# Antibody substitutions against a bacterial two-component response regulator

Target sequence: MNQRAAVIAVVDDDPQVLESLQELLESAGFTPRTFSSGAAFLAVGLSEVDVLITDIGMPDMDGFELQACVEEKHPHISIFLISGRHEKSDRKSSRTEKILRKPFDGHALLESIRRTLATHH

Starting antibody Fv, numbered sequentially along each chain: VH: QVQLQQSGPRLVRPSQTLSLTCAISGDSITAKDQAYSWIRQSPSRGLEWLGRTFLYNSPSNDYAVSVKSRITVNPDTSRNQFTLQLNSVTPEDTALYYCARFEYRTGGSKRTYWGQGTLVTVSS VL: QSALTQPASVSGSPGQSITISCTGTSSDLVLILLLTWYQQHPDKAPKVLLYYAHSRASGVSSRFSGSKSGNTASLTISGLQAEDQADYHCSSLLDDTYLVFGGGTKLTVL

A model of the two together, with the target as the first chain:
Amino acid sequence: MNQRAAVIAVVDDDPQVLESLQELLESAGFTPRTFSSGAAFLAVGLSEVDVLITDIGMPDMDGFELQACVEEKHPHISIFLISGRHEKSDRKSSRTEKILRKPFDGHALLESIRRTLATHH
Amino acid sequence: QVQLQQSGPRLVRPSQTLSLTCAISGDSITAKDQAYSWIRQSPSRGLEWLGRTFLYNSPSNDYAVSVKSRITVNPDTSRNQFTLQLNSVTPEDTALYYCARFEYRTGGSKRTYWGQGTLVTVSS
Amino acid sequence: QSALTQPASVSGSPGQSITISCTGTSSDLVLILLLTWYQQHPDKAPKVLLYYAHSRASGVSSRFSGSKSGNTASLTISGLQAEDQADYHCSSLLDDTYLVFGGGTKLTVL
């Protein structure tokens, strides 16, 4: 019996962040899918994604706008928002999803993902 | 610098298969965050998206409901091109056909690249 | 029927401002957030003017501006010029994967 590795989508306009998170997620046994924009992520279709990690401070479509689009149609996707050093992120995030401030601990991120996936049943 | 060049017949008989080819130059068809579509235009229907192929990350083909039973879009990465096959055509498929590349890159303006258009007539 | 509705035609005189609307028939947030405006001159392929409803594509004059409110996006052309006479199309993603176009608006410069 084969269990599929969880699919973790990562949206960030910084290619270095995408590369770093891809390497981290692969090393932890996840299947990363990286996107340079919210529009690119939405265009691919969302049915095989378990977790979305998105930067907030992106040009054109920010992480909050992306979160709203995803939550409306795909409530099964767990969302983590990433805040930059200079962003004000005081507004209340919805429900159980959390905002992670850069720089963040990669091991803490991985633990949060594993905990979230354990509750999916 | 990116250019799309279309080729294929201008006249197709009813019940036959319409086949068009779109060759991409100036960039790879596998470039990140690109979708490759076929779109047609007629006076009665305006611009009508037919389908697409998307080759990066999680490859997919998606088709408009109106043609889903008759259409295939095929990428050919070795020739840097993609094709349209539309089966069982009728005179209502007469239209100006475009291939197009849609960019979704961050940090730049969204761009689209269009082929020159091919007017296809379906008639006996 | 298209999920995006445009007026069939609009007209204006040189120097005036005109507005073309594009209204979604669905409550899908993506439909208006990802809305793209195209300009199409006779015998030419469409050219992107605005994306994300209001962001100008590279090289597009500031005379072209966009806005959105509720289920409606609007394209405004100020300082109308003869070269602005063209067809204008709005387009977006429907149901995450399908590209949809409005019916198009023919702009006549009087």
């Amino acid at each position: 019996m084969n269990q599929r590795a969880a699919v973790i989508a990562v949206v960030d306009d910084d290619p270095q962040v995408l590369e770093s998170l891809q390497e981290l997620l692969e090393s932890a046994g996840f299947t990363p899918r990286t996107f340079s924009s919210g529009a690119a992520f939405l265009a691919v279709g969302l049915s095989e994604v378990d977790v979305l990690i998105t930067d907030i401070g992106m040009p054109d479509m920010d992480g909050f706008e992306l979160q709203a689009c995803v939550e409306e149609k795909h409530p099964h996707i767990s969302i983590f928002l990433i805040s930059g050093r200079h962003e004000k992120s005081d507004r209340k995030s919805s429900r159980t999803e959390k905002i992670l401030r850069k720089p963040f601990d990669g091991h803490a991120l991985l633990e949060s993902i594993r905990r979230t996936l354990a509750t999916h049943h | 610098q990116v250019q799309l060049q279309q080729s294929g017949p201008r006249l197709v008989r009813p019940s036959q298969t319409l086949s068009l080819t779109c060759a991409i130059s100036g960039d790879s068809i596998t470039a990140k965050d690109q979708a490759y579509s076929w779109i047609r235009q007629s006076p009665s229907r305006g611009l009508e998206w037919l389908g697409r192929t998307f080759l990066y990350n999680s490859p997919s083909n998606d088709y408009a409901v109106s043609v889903k039973s008759r259409i295939t879009v095929n990428p050919d990465t070795s020739r840097n091109q993609f094709t349209l096959q539309l089966n069982s055509v009728t005179p209502e498929d007469t239209a100006l056909y475009y291939c197009a590349r849609f960019e979704y890159r961050t940090g730049g303006s969204k761009r689209t690249y269009w082929g020159q258009g091919t007017l296809v007539t379906v008639s006996s | 029927q298209s999920a995006l509705t445009q007026p069939a035609s609009v007209s204006g005189s040189p120097g005036q401002s005109i507005t073309i609307s594009c209204t979604g028939t669905s409550s899908d947030l993506v439909l208006i957030l990802l809305l793209t405006w195209y300009q199409q001159h006779p015998d030419k392929a469409p050219k992107v003017l605005l994306y994300y409803a209001h962001s100008r594509a590279s090289g597009v004059s500031s005379r072209f501006s966009g806005s959105k409110s509720g289920n409606t996006a609007s394209l405004t052309i100020s300082g109308l010029q003869a070269e602005d006479q063209a067809d204008y199309h709005c387009s977006s993603l429907l149901d995450d994967t399908y590209l949809v176009f409005g019916g198009g608006t023919k702009l006549t410069v009087l």

All structures and binding effects here are computed predictions, not experimental measurements.

## 1. Heavy-chain S58Y

What happens when heavy-chain Ser58, in CDR-H2, becomes tyrosine?

S58Y ranks about level with the starting design, which remains the baseline. Serine only grazes target Arg33 and Val44, while tyrosine rests against target Arg33 and Phe35 and hydrogen-bonds to the Thr34 backbone. Light-chain Asp96 also gains contact with target Leu46. However, heavy-chain Asn57 loses its own bond to that backbone, and heavy-chain Thr106 leaves target Asp13 and Pro59, so the gains and losses may cancel.

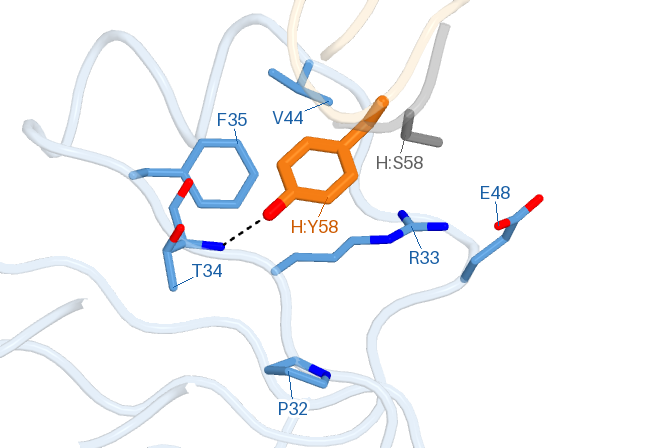
Heavy-chain S58Y near target Arg33, Thr34 and Phe35, with the old side chain gray, the new one orange and target residues blue. In every panel, a dashed line is a polar contact in that particular model; the text follows the consensus of the predictions, so the two can differ.

## 2. Heavy-chain F54V

How does valine compare with phenylalanine at heavy-chain position 54 in CDR-H2?

The F54V mutant is predicted to bind better and becomes the baseline. Both side chains make hydrophobic contact with Val44, on a target helix. With valine, heavy-chain Lys32 gains a hydrogen bond to target Thr34, and light-chain Asp96 meets target Leu46. The smaller residue may let neighboring loops settle more closely.

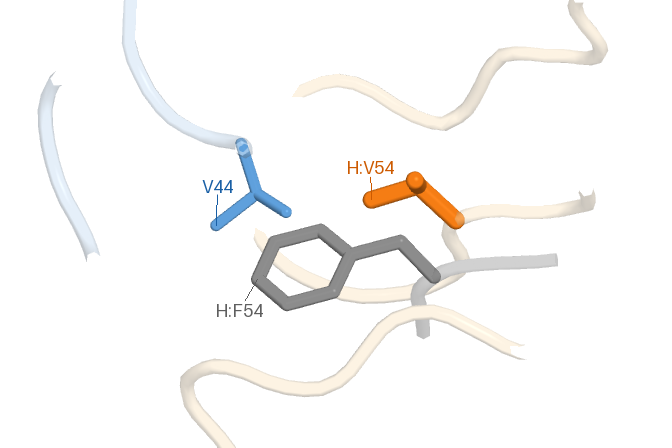
Heavy-chain F54V beside target Val44.

## 3. Heavy-chain Y104A

What follows from replacing heavy-chain Tyr104, in CDR-H3, with alanine?

Y104A ranks far worse and is dropped. Tyrosine lies across Ala39, Ala40, Ala43 and Val44 of the target helix, while its backbone hydrogen-bonds to target Ser37. The mutant cannot be placed reliably, so its contacts are unknown. A broad ring suits a surface of small nonpolar residues, and a methyl group probably covers too little of it.

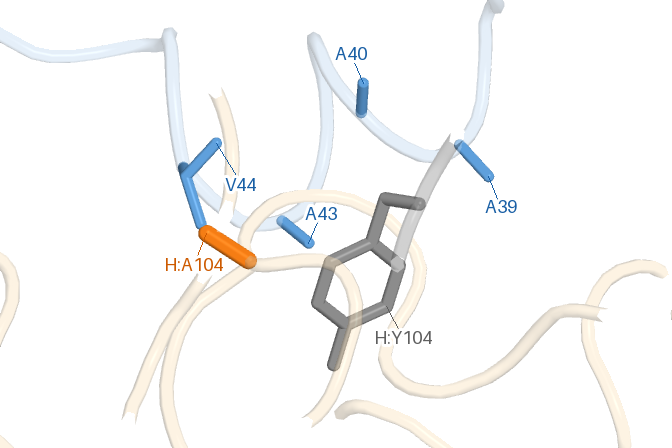
Heavy-chain Y104A, overlaid on the earlier design's pose, with target Ala39, Ala40, Ala43 and Val44.

## 4. Light-chain L34W

How does tryptophan fare in place of light-chain Leu34 in CDR-L1?

Predicted binding is far worse with L34W, so leucine stays. It nestles against target Ala39, Leu42 and Met61, a nonpolar group well matched to an aliphatic side chain. The mutant yields no trustworthy bound arrangement. A plausible inference is that the rigid indole is too large for this space.

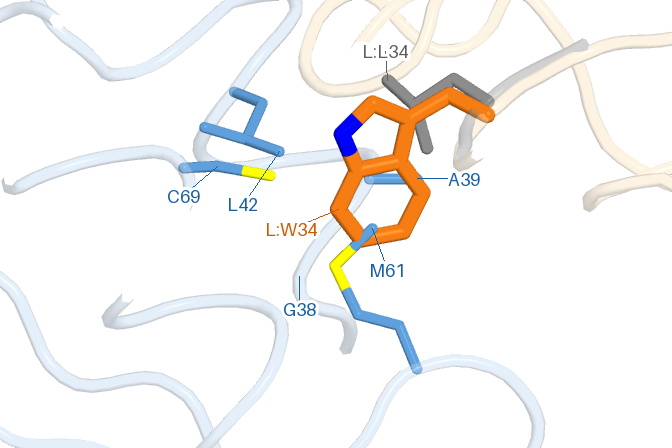
Light-chain L34W, superimposed on the earlier design's pose, with target Ala39, Leu42 and Met61.

## 5. Heavy-chain R105G

What is the effect of exchanging heavy-chain Arg105, in CDR-H3, for glycine?

R105G ranks better and is carried forward. Arginine and glycine alike make only marginal contact with target Ser36 and Ser37, so the contacts do not explain the gain. Glycine may ease the loop's backbone geometry, or spare it a long, charged side chain that contributes little.

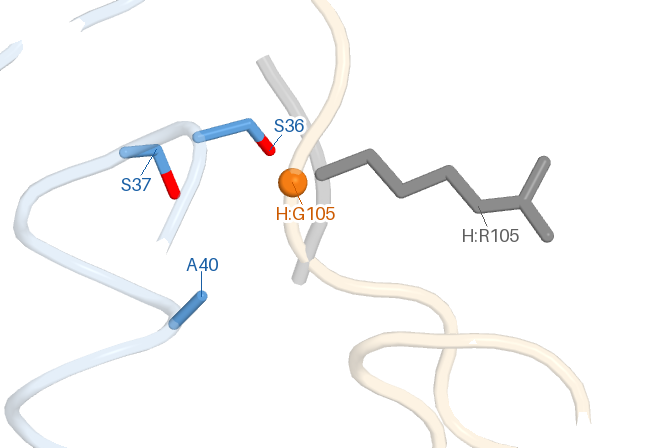
Heavy-chain R105G near target Ser36, Ser37 and Ala40.

## 6. Light-chain L29A

Where does the design stand if light-chain Leu29, in CDR-L1, becomes alanine?

L29A is predicted to bind about as well as the baseline, which is retained. Leucine leans on the target's helical Ala68, Cys69 and Glu72, and its backbone hydrogen-bonds to that glutamate. Alanine merely brushes target Cys69 and Glu72, but light-chain Val30 gains contact with target Lys73. Either this compensates, or leucine's contacts are worth little.

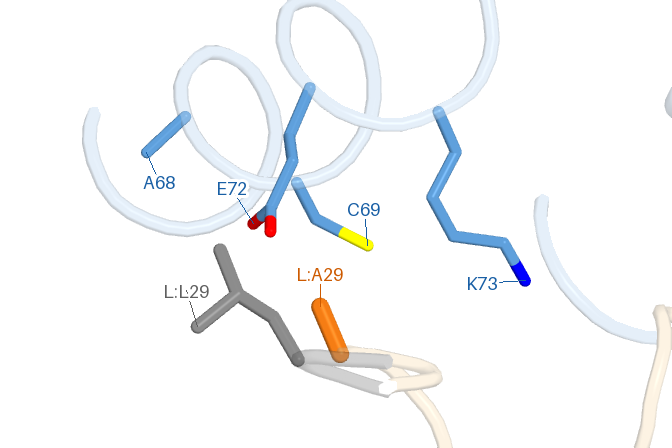
Light-chain L29A with target Ala68, Cys69, Glu72 and Lys73.

## 7. Light-chain V30L

What does leucine do in place of light-chain Val30 in CDR-L1?

The V30L mutant ranks far worse and is set aside. Valine sits against target Cys69, whereas the leucine complex is too uncertain to interpret. Although the substitution adds just one carbon, it also moves the branch point outward, which a close fit against the helix may not allow.

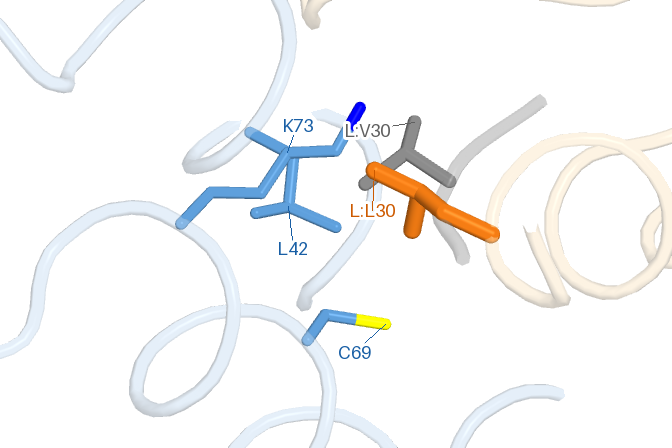
Light-chain V30L, laid over the earlier design's pose, with target Leu42, Cys69 and Lys73.

## 8. Light-chain Y52R

How does predicted binding respond when light-chain Tyr52, in CDR-L2, becomes arginine?

Y52R is predicted to bind worse, and tyrosine is kept. Both residues contact Asp60 and Met61 in a target loop. Arginine adds a hydrogen bond to the target Asp60 backbone and a salt bridge to target Glu65, while the heavy-chain Gly107 backbone also bonds to that aspartate. These gains do not account for the decline. Perhaps they fail to repay the cost of stripping water from a charged group.

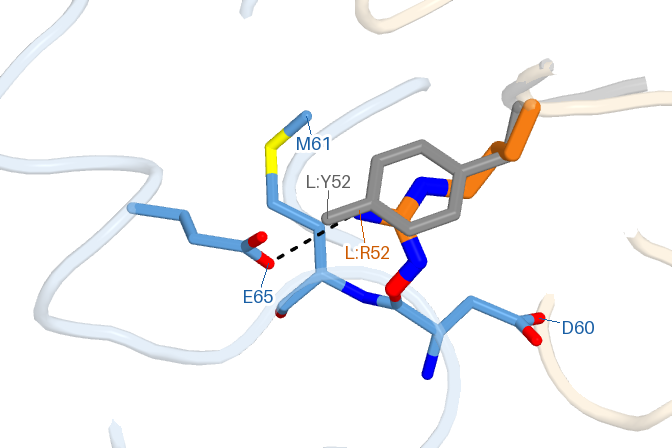
Light-chain Y52R beside target Asp60, Met61 and Glu65.

## 9. Light-chain L29P

What comes of putting proline in place of light-chain Leu29?

L29P ranks better and joins the baseline. Proline rests on target Glu72 and Lys73, giving up leucine's contacts with target Ala68 and Cys69 and its backbone hydrogen bond. Light-chain Val30 also loses target Cys69, and light-chain Leu34 loses target Met61. Since proline restricts the backbone, it may hold CDR-L1 in a favorable shape that outweighs these losses.

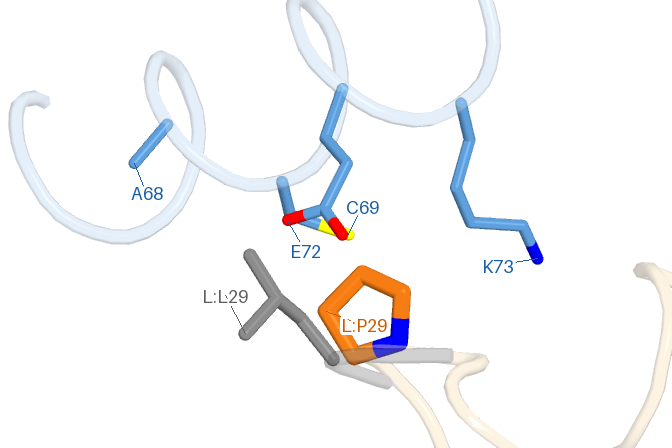
Light-chain L29P with target Ala68, Cys69, Glu72 and Lys73.

## 10. Light-chain P29V

How does valine compare with light-chain Pro29?

With P29V the design ranks worse, so proline remains. Proline's contact with target Glu72 and Lys73 dwindles to a faint touch on the lysine, and light-chain Leu33 parts from target Cys69. Valine is similar in size and also nonpolar, which suggests that proline's ring geometry is what matters.

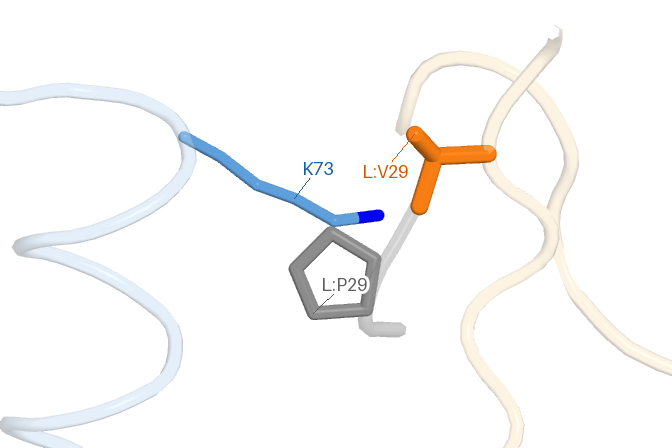
Light-chain P29V near target Lys73, with the old binder overlaid on the new pose.

## 11. Light-chain D95G

What happens when light-chain Asp95, in CDR-L3, becomes glycine?

D95G is predicted to bind far worse and is not kept. Aspartate only skims target Lys73 in the baseline, and glycine has no consistent target contact. Elsewhere, light-chain Pro29, Leu33 and Tyr52 lose target Lys73, Cys69 and Met61 respectively, while light-chain Val30 picks up that cysteine and light-chain Leu34 that methionine. The direct contact hardly explains so large an effect. Aspartate may support the loop's shape or offer favorable charge near the lysine.

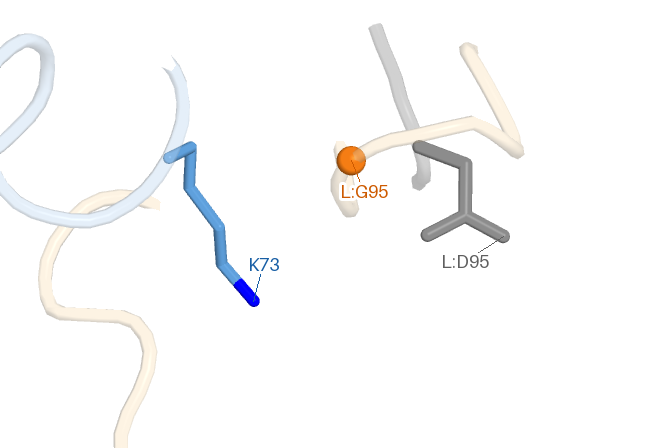
Light-chain D95G near target Lys73.

## 12. Light-chain P29K

How does the design fare with lysine replacing light-chain Pro29?

P29K ranks far worse, leaving the baseline unchanged. Where proline engages target Glu72 and Lys73, lysine scarcely reaches the glutamate and forms no salt bridge. Light-chain Ser55 loses its hydrogen bond to target Asp60, although light-chain Val30 and Leu34 regain target Cys69 and Met61 respectively. A positive charge near target Lys73 may compound the loss of proline's rigidity.

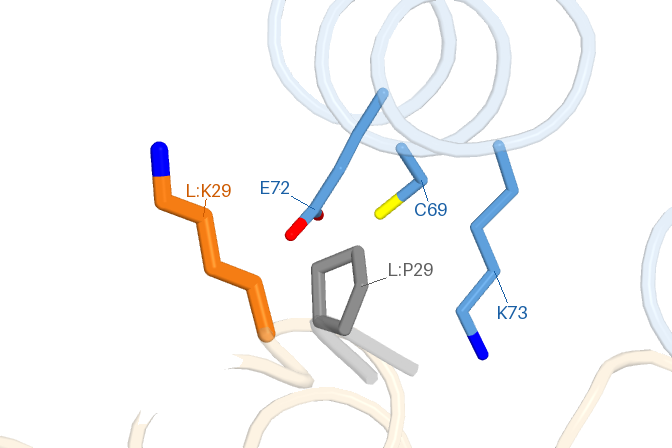
Light-chain P29K with target Cys69, Glu72 and Lys73.

## 13. Heavy-chain Q34V

What results from changing heavy-chain Gln34, in CDR-H1, to valine?

The Q34V mutant is predicted to bind better and takes over as the baseline. Either residue makes only glancing contact with target Val44, so the contacts offer no explanation. The effect could be indirect, with the β-branched valine steadying its loop.

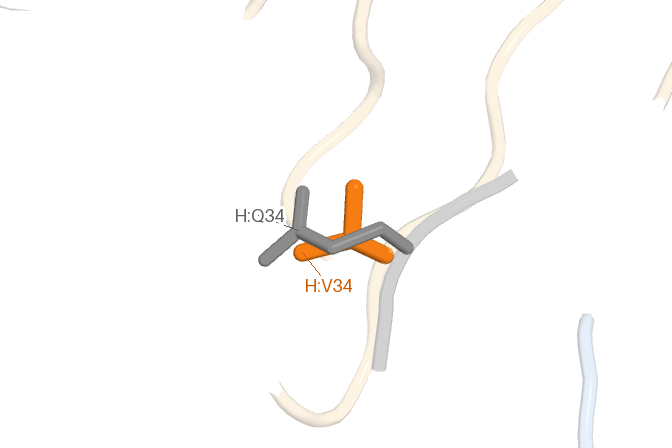
Heavy-chain Q34V, with no target residue near enough to be drawn.

## 14. Light-chain P29L

What if light-chain Pro29 returns to leucine in this baseline?

P29L ranks worse, and proline is retained. Leucine recovers contact with target Ala68 and the backbone bond to target Glu72, but lacks proline's fit against target Cys69, Glu72 and Lys73. Light-chain Val30 shifts from that lysine to the cysteine, which light-chain Leu33 loses. Light-chain Asp96 forfeits its salt bridge to target Lys73, and light-chain Asp28 approaches the like-charged target Glu72. Proline may therefore help position the surrounding charges.

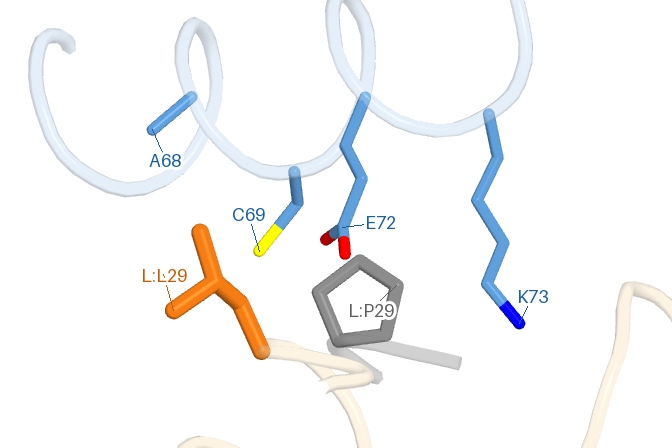
Light-chain P29L with target Ala68, Cys69, Glu72 and Lys73.

## 15. Light-chain Y52L

How does leucine perform in place of light-chain Tyr52?

Y52L leaves predicted binding essentially unchanged, and the baseline keeps tyrosine. Here tyrosine contacts target Ala39 and Asp60, while leucine reaches only the aspartate. Heavy-chain Tyr104 also loses target Ala39. Taken with Y52R, this suggests that the position needs no aromatic ring but prefers a largely nonpolar side chain to arginine.

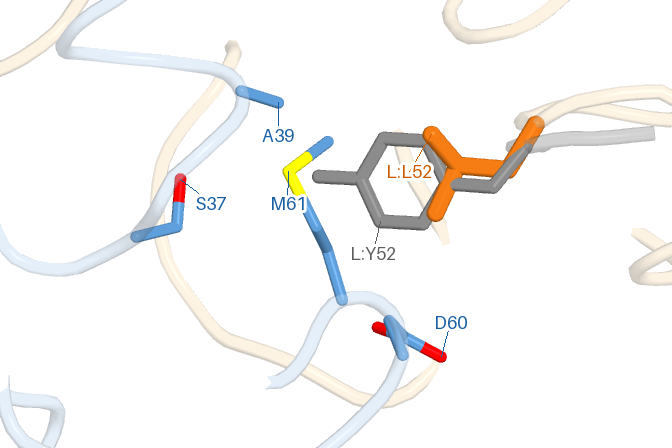
Light-chain Y52L near target Ala39, Asp60 and Met61.

## The resulting design and the target's preferences

The best design carries heavy-chain Q34V, F54V and R105G with light-chain L29P. It ranks far better than the start, and its interface is predicted with confidence.

Final sequence: VH: QVQLQQSGPRLVRPSQTLSLTCAISGDSITAKDVAYSWIRQSPSRGLEWLGRTVLYNSPSNDYAVSVKSRITVNPDTSRNQFTLQLNSVTPEDTALYYCARFEYGTGGSKRTYWGQGTLVTVSS VL: QSALTQPASVSGSPGQSITISCTGTSSDPVLILLLTWYQQHPDKAPKVLLYYAHSRASGVSSRFSGSKSGNTASLTISGLQAEDQADYHCSSLLDDTYLVFGGGTKLTVL

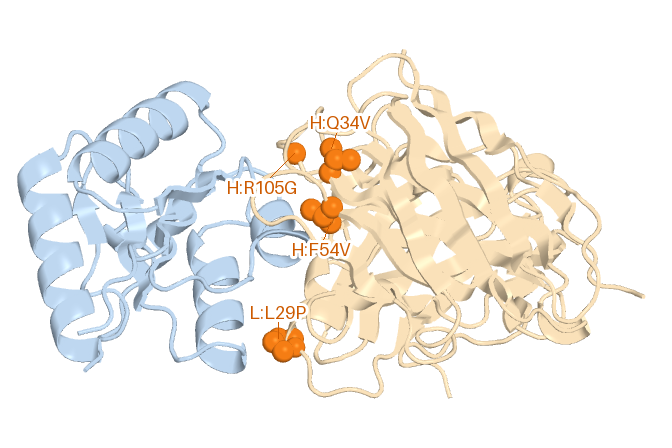
The whole final complex, with the target pale blue, the binder pale orange and side chains that differ from the start as orange spheres.

The predictions favor nonpolar cover for the target helix from Ala39 to Val44: a broad ring at heavy-chain 104, a compact valine at heavy-chain 54 and leucine at light-chain 34. Beside this patch, heavy-chain Lys32 and Asp33 supply hydrogen bonds to target Thr34 and Ser36 respectively.

Around target Cys69, Glu72 and Lys73, they favor light-chain Pro29 and Val30, with acidic residues nearby. Light-chain Asp28 and Asp96 form modelled salt bridges to target Lys73, and light-chain Asp95 is worth keeping despite its minimal contact. Target Asp60 and Glu65 pair with heavy-chain Lys110 and light-chain Lys68 respectively, though no mutant tests those lysines. Light-chain 52 accepts tyrosine or leucine, and at the fringe of the interface heavy-chain Val34 and Gly105 are preferred.

The predictions argue against trimming heavy-chain Tyr104 to alanine, enlarging light-chain Val30 or Leu34, placing glycine at light-chain 95, and introducing positive charge at light-chain 29 or 52, even with acidic target residues close by.